Editing a nanobody against an MqsR family toxin

Target, a Pseudomonas MqsR family toxin from a type II toxin-antitoxin system: MEAQKNENVGPTYNLENLKKTVKDLGKKSFTGSSMAGIAELGMTVEDAIDCIDCLCIDDFYKTMPSMKDPGHFQDVYHGKYWSEEIYIKFTGYTVGPVVISFKEK

Starting nanobody: QVQLVEYGGGSVQAGGYLRLSCVASGSTSSIKLMGWYRQAPGKERELVASITRSGYINYADSVKGRFTISRDNAKNTVYLQMNSLKPEDTAVYYCAALAGGGNRETYWGQGTQVTVSS

Co-folded model of the target and the binder:
């Protein structure tokens, strides 16, 4: 059975603004769960920030609704870091951390 | 813009060793990942080894245990120590650098020939 891939809808949040926020806030831009995912990959936070800085719009996979915050959306990217493909999920709604998932795809 | 210059290629007998180096210049602060690719005649270019600024390393399975990548961030230089060379390692070796920012960009060196004779 073939699952429906991403919608033809673009990202909810501006990618370049997300990158700037991540660079400005460093590890404060990552939730505990995204930090755990970084560690599971054997990466440092600096590696994760660099990976996010290398994202482009072609890496966008889908936007999805937040289960915690009804009416708000999260953007998913499949980051490519040469031999690694990484699932990265962003929120731009809250004032807290913007990276909510960072894990092997 | 980033420029990459490779050094250290050449010919050796099987079982021998070579050390490659690659020096990056230009807008090097944008470089996130450096590494080596190789291309043998009639084959696709393949990743050999990569290293991040923090020292996170990946190797192709075919070179694990024989090749060692290292990086000197202050000199913007990446090294590839190639031990126990085999004729199958014969290829043009390319230094590569992945830069971040607005658009993801991979920069390439001109390549250096490595030839391993049986």
């Amino acid at each position: 059975m073939e699952a429906q891939k991403n919608e033809n809808v673009g990202p909810t949040y501006n990618l370049e603004n997300l990158k700037k926020t991540v660079k400005d806030l460093g590890k404060k831009s990552f939730t505990g769960s995204s930090m755990a995912g970084i560690a599971e990959l054997g990466m440092t936070v600096e590696d994760a920030i660099d990976c996010i800085d290398c994202l482009c719009i072609d890496d966008f996979y889908k936007t999805m609704p937040s289960m915690k915050d009804p009416g708000h959306f999260q953007d998913v990217y499949h980051g490519k870091y040469w031999s690694e493909e990484i699932y990265i999920k962003f929120t731009g709604y809250t004032v807290g951390p913007v990276v909510i998932s960072f894990k092997e795809k | 813009q980033v420029q990459l210059v490779e050094y250290g290629g050449g010919s050796v007998q099987a079982g021998g060793y070579l050390r490659l180096s690659c020096v990056a210049s230009g807008s090097t602060s944008s470089i996130k990942l450096m590494g080596w690719y190789r291309q043998a005649p009639g084959k696709e270019r393949e990743l050999v080894a990569s290293i991040t600024r923090s020292g996170y390393i990946n190797y192709a399975d075919s070179v694990k245990g024989r090749f060692t990548i290292s990086r000197d961030n202050a000199k913007n230089t990446v090294y590839l120590q190639m031990n126990s060379l085999k004729p199958e390692d014969t290829a043009v070796y390319y230094c590569a650098a992945l830069a971040g920012g607005g658009n993801r960009e991979t920069y390439w060196g001109q390549g250096t020939q490595v030839t391993v004779s049986s």

The site combined an acidic helical stretch of the target (D47, D50, D53) with its C54, Y81 and W82. The starting binder met the acids with K32, T52, R53 and S54, and surrounded the target's W82 with L33, Y37, L47, S50, A96 and L98.

Residues are numbered sequentially along each chain, not by an antibody scheme. Each candidate was made by editing the incumbent, the best binder so far, and was compared with it. All structures and outcomes were computed, and none was measured.

Candidate 1. With I to T at position 57 and G to S at position 101, predicted affinity fell steeply. No reliable binding arrangement emerged. The binder's I57 had made no lasting contact, whereas its G101 had hydrogen-bonded through the backbone to the target's K19 and D53. Serine may have disfavored a CDR3 shape open to glycine, though neither edit was tested alone.

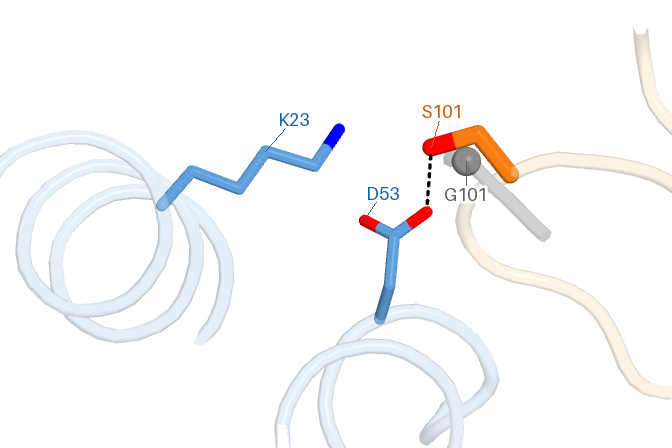
G to S at position 101 beside the target's K23 and D53, with the old side chain gray, the new one orange and target residues blue. In every panel, a dashed line is a polar contact in that particular model; some don't hold up in repeat predictions, and the text doesn't count them.

Candidate 2. Y to R at position 56 came out far ahead in the prediction. This CDR2 tyrosine had hydrogen-bonded to the target's L41 backbone and rested against G42 and M43. Arginine bonded to the backbone of both L41 and G42, lay against M43 and D47, and formed a salt bridge with E84. Its length, positive charge and several hydrogen-bond donors probably suited this acidic edge. The binder's R53 also gained a salt bridge to the target's E46, and its Y37 a hydrogen bond to the target's W82. This became the incumbent.

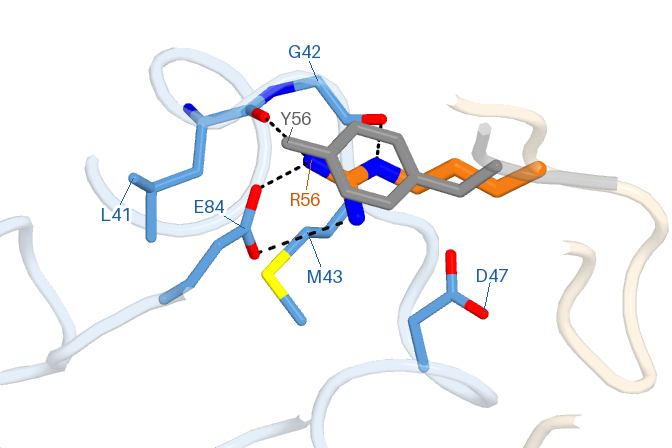
Y to R at position 56, with the target's L41, G42, M43, D47 and E84.

Candidate 3. Three edits, K to R at position 32, T to A at position 52 and R to Y at position 56, left predicted affinity about level. The binder, however, sat differently. Its R32 paired with the target's D59 instead of D50 and D53, its A52 lacked the hydrogen bond to the target's D47, and its Y56 lay against the target's K23, I49 and D50. A similar outcome can thus conceal a different interface. The incumbent stayed.

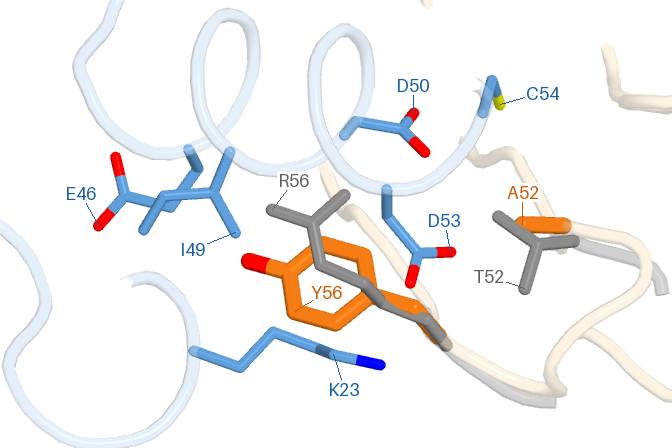
R to Y at position 56 and T to A at position 52, with the old binder laid onto the new pose near the target's K23, E46, I49, D50, D53 and C54.

Candidate 4. S to I at position 54 and R to G at position 104 put the design far behind in the prediction. Its placement became uncertain. Isoleucine could not supply serine's hydrogen bond to the target's D47, and glycine had no side chain to replace arginine's links to the target's C54 and D59. Either loss could have mattered.

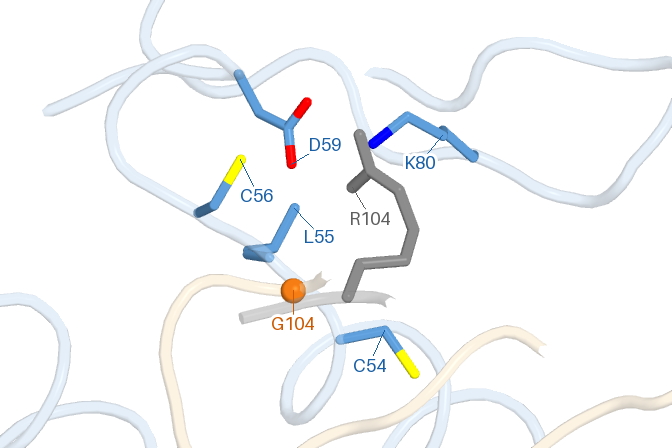
R to G at position 104, near the target's C54, L55, C56, D59 and K80.

Candidate 5. Predicted affinity dropped sharply with T to H at position 52. No dependable pose was found. Threonine had sat against the target's D47 and hydrogen-bonded to it. Histidine can also donate a hydrogen bond, so the likelier problem was fitting its ring into that space.

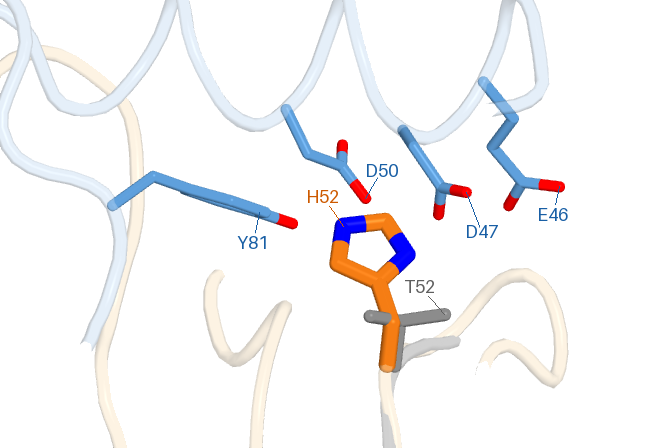
T to H at position 52, laid onto the earlier pose by the target's E46, D47, D50 and Y81.

Candidate 6. The combination of S to W at position 50, N to R at position 58 and L to W at position 98 came out far behind in the prediction. The binder found no convincing placement. Its S50 and L98 had both touched the target's W82, while its N58 had only grazed the target's E84. Two added tryptophans may have overfilled the space around W82, but no edit was isolated.

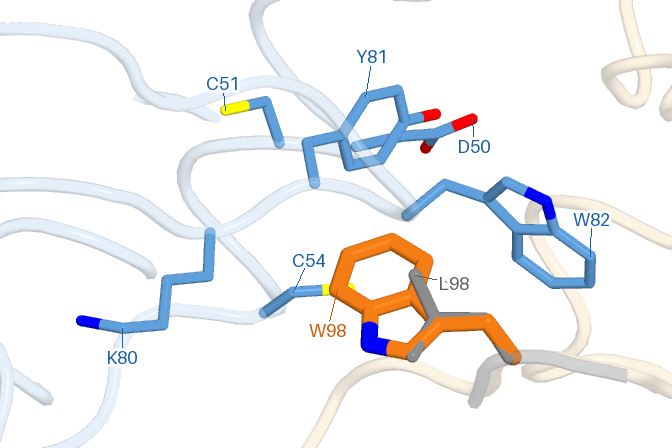
L to W at position 98, laid onto the earlier pose among the target's D50, C51, C54, K80, Y81 and W82.

Candidate 7. After K to R at position 32, T to G at position 52 and R to L at position 53, predicted affinity fell a long way. The pose was unresolved. Glycine removed the hydroxyl that had bonded to the target's D47, and leucine removed the charge that had paired with its E46 and D50. Together these changes plausibly weakened the hold on the acidic helix.

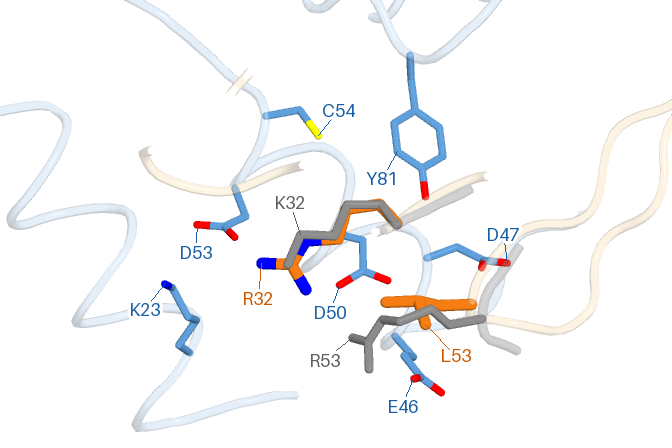
K to R at position 32 and R to L at position 53, laid onto the earlier pose near target residues including E46, D47, D50 and D53.

Candidate 8. On its own, R to P at position 104 left the candidate far behind in the prediction. No trustworthy complex emerged. Proline could offer neither arginine's hydrogen bond to the target's C54 backbone nor its salt bridge to D59, and it would also have constrained CDR3. In this sequence, nothing appeared to compensate.

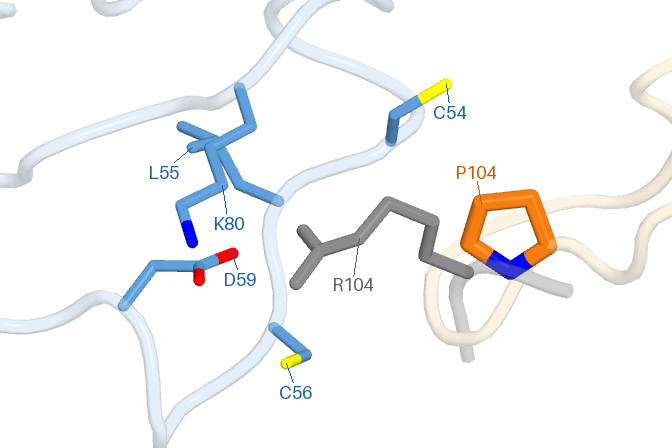
R to P at position 104, beside the target's C54, L55, C56, D59 and K80.

Candidate 9. L to Y at position 98 caused a large fall in predicted affinity. The binder no longer had a well-defined position. Leucine had nestled against the target's C54, Y81 and W82. Tyrosine's rigid ring and polar tip probably fitted poorly there, in keeping with the result when tryptophan occupied this position in candidate 6.

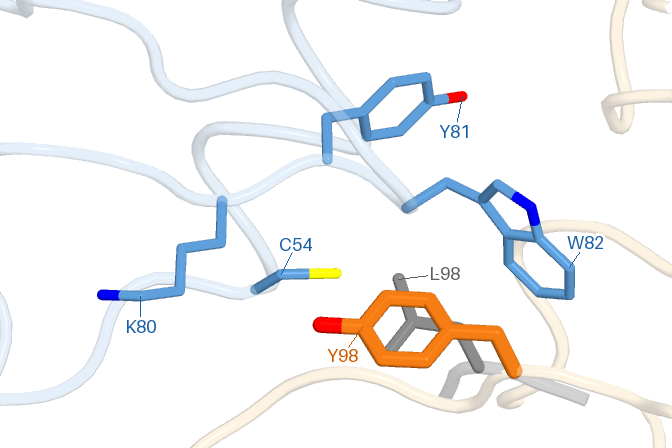
L to Y at position 98, with the target's C54, K80, Y81 and W82.

Candidate 10. With K to R at position 32, T to S at position 52 and R to S at position 53, the design came out far behind in the prediction. The pose shifted, and none of the three new residues kept its predecessor's salt bridges or hydrogen bond. The binder's R56 moved to the target's D50 and its N58 bonded to the target's D47, but its S50 and S54 lost their contacts with the target's W82 and D47, respectively. As in candidate 7, losing the charge at position 53 was a plausible but unproven cause.

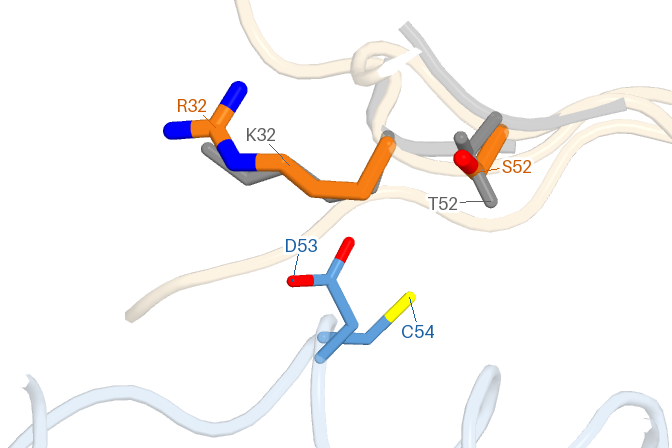
K to R at position 32 and T to S at position 52, with the old binder laid onto the new pose by the target's D53 and C54.

Candidate 11. A to W at position 96 with R to Q at position 104 lowered predicted affinity greatly. No pose could be assigned with confidence. The small alanine had touched the target's W82, leaving perhaps too little room for tryptophan, while neutral glutamine could not keep the salt bridge to the target's D59. The two effects could not be separated.

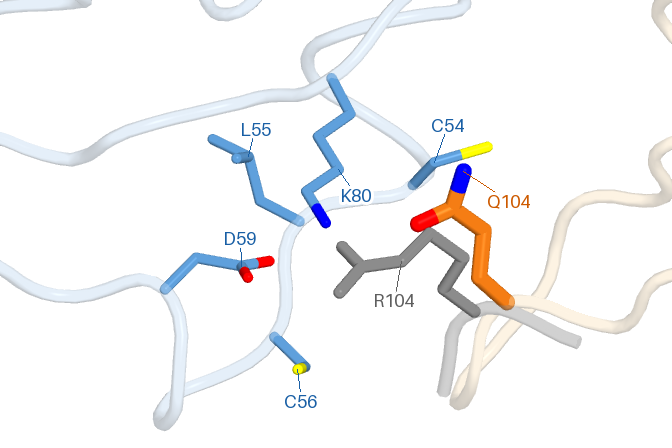
R to Q at position 104, near the target's C54, L55, C56, D59 and K80.

Candidate 12. With K to R at position 32, T to S at position 52 and E to R at position 105, predicted affinity rose steeply. The binder's R32 kept the salt bridges to the target's D50 and D53, despite approaching its like-charged K23, and the binder's S52 kept the hydrogen bond to the target's D47. A hydrogen bond to the target's W82 passed from the binder's Y37 to its T106, and the binder's L47 reached the target's S83. Position 105 made no lasting contact before or after, so the contacts did not readily explain so large a gain. Its charge reversal may have favored the acidic site from a distance, but no edit could be credited alone. All three entered the new incumbent.

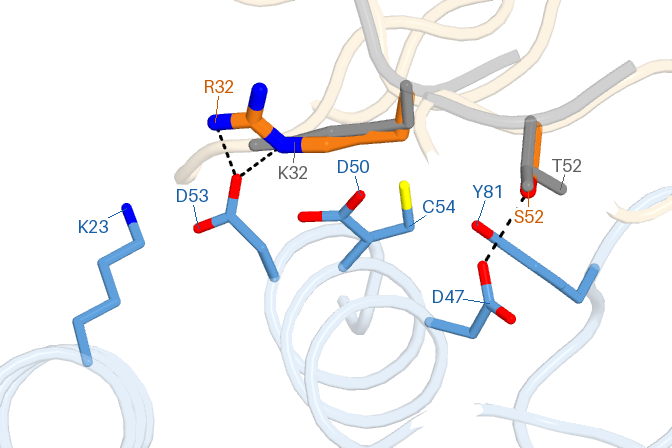
K to R at position 32 and T to S at position 52, with the target's K23, D47, D50, D53, C54 and Y81.

Candidate 13. R to S at position 104 finished far behind the incumbent in the prediction. Serine held neither of arginine's partners, the target's C54 and D59. The binder's R105 took over the salt bridge to D59, but its T106 lost the hydrogen bond to the target's W82. Restoring the charge pair was apparently insufficient, suggesting that contact around C54 or the shape of CDR3 also mattered.

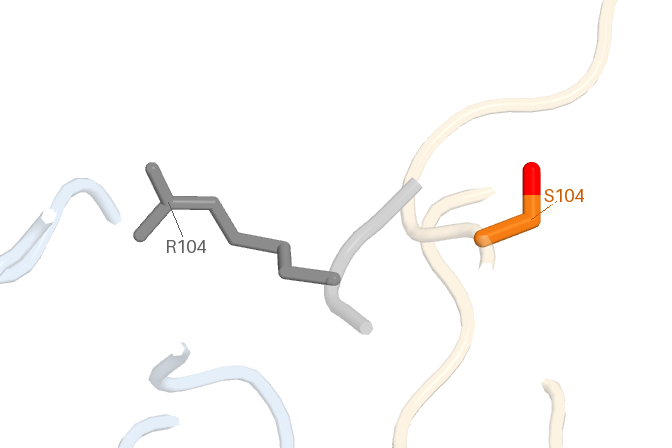
R to S at position 104, with the old binder laid onto the new pose.

Candidate 14. Predicted affinity fell heavily with S to T at position 50, S to R at position 52 and G to R at position 100. The docking was left uncertain. The two serines had contacted the target's W82 and D47, respectively, and the glycine had just brushed its D53 and C54. Every edit added bulk, so crowding may have outweighed any attraction from the extra positive charges.

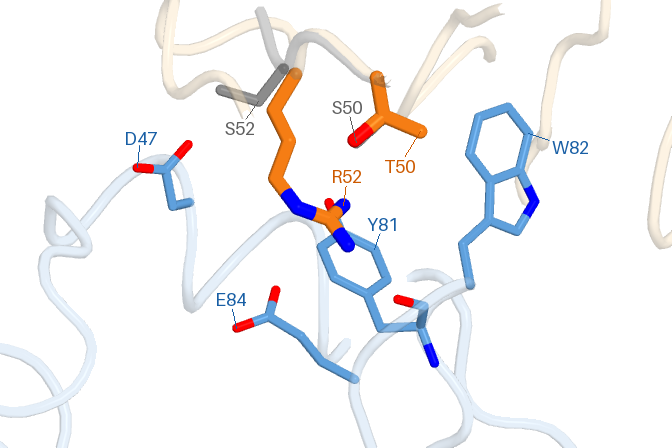
S to R at position 52 and S to T at position 50, laid onto the earlier pose by the target's D47, Y81, W82 and E84.

Candidate 15. R to F at position 32 came out far behind in the prediction. No credible pose remained. Phenylalanine removed the like-charge encounter with the target's K23, but also the charge needed for salt bridges to D50 and D53. Those bridges were probably worth much more to this CDR1 position.

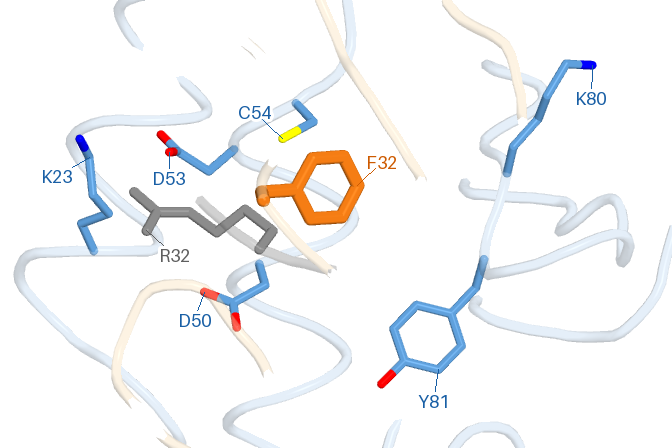
R to F at position 32, with the target's K23, D50, D53, C54, K80 and Y81.

Candidate 16. With R to K at position 32 and R to P at position 104, predicted affinity rose. Lysine kept the salt bridges to the target's D50 and D53 without the close approach to K23. Proline gave up arginine's hydrogen bond and salt bridge but lay against the target's C54 and C56, and the binder's T106 now also nestled against the target's W82. This sequence differed from candidate 8 only by S52 and R105, so one or both evidently made proline acceptable, although which of the two new edits drove the gain remained unknown. Both were kept.

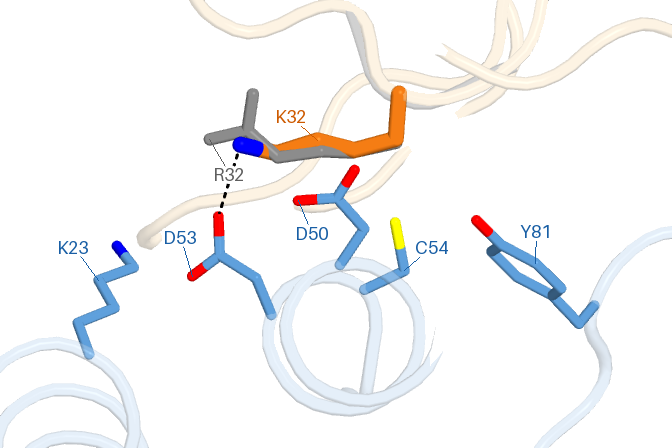
R to K at position 32, with the target's K23, D50, D53, C54 and Y81.

Candidate 16 was the best design overall, far ahead of the start in the prediction and with a confidently modelled interface. It carried Y to R at position 56, T to S at position 52, R to P at position 104 and E to R at position 105.

Final nanobody: QVQLVEYGGGSVQAGGYLRLSCVASGSTSSIKLMGWYRQAPGKERELVASISRSGRINYADSVKGRFTISRDNAKNTVYLQMNSLKPEDTAVYYCAALAGGGNPRTYWGQGTQVTVSS

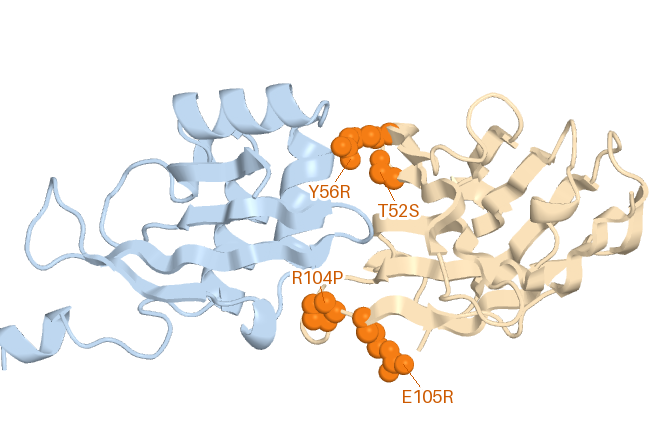
The final complex, with the target pale blue, the binder pale orange and the side chains that differ from the start as orange spheres.

The predictions favored positive charge placed precisely against this target's acids: lysine or arginine at binder position 32 for D50 and D53, arginine at 53 for E46 and D50, and arginine at 56 for E84 and the nearby L41 and G42 backbone. Small hydroxyl side chains at binder positions 52 and 54 suited the target's D47. Around the target's W82, they favored keeping the binder's L33, Y37, L47, S50, A96, L98 and T106, with G101 providing backbone bonds to the target's K19 and D53. Binder position 104 did best in contact with the target's C54, through arginine or, alongside S52 and R105, proline.

The predictions disfavored aromatic rings at positions 32 and 98, bulk at 52 and serine at 104. On weaker evidence from combined edits, they also argued against removing the charge at 53 or crowding the target's W82.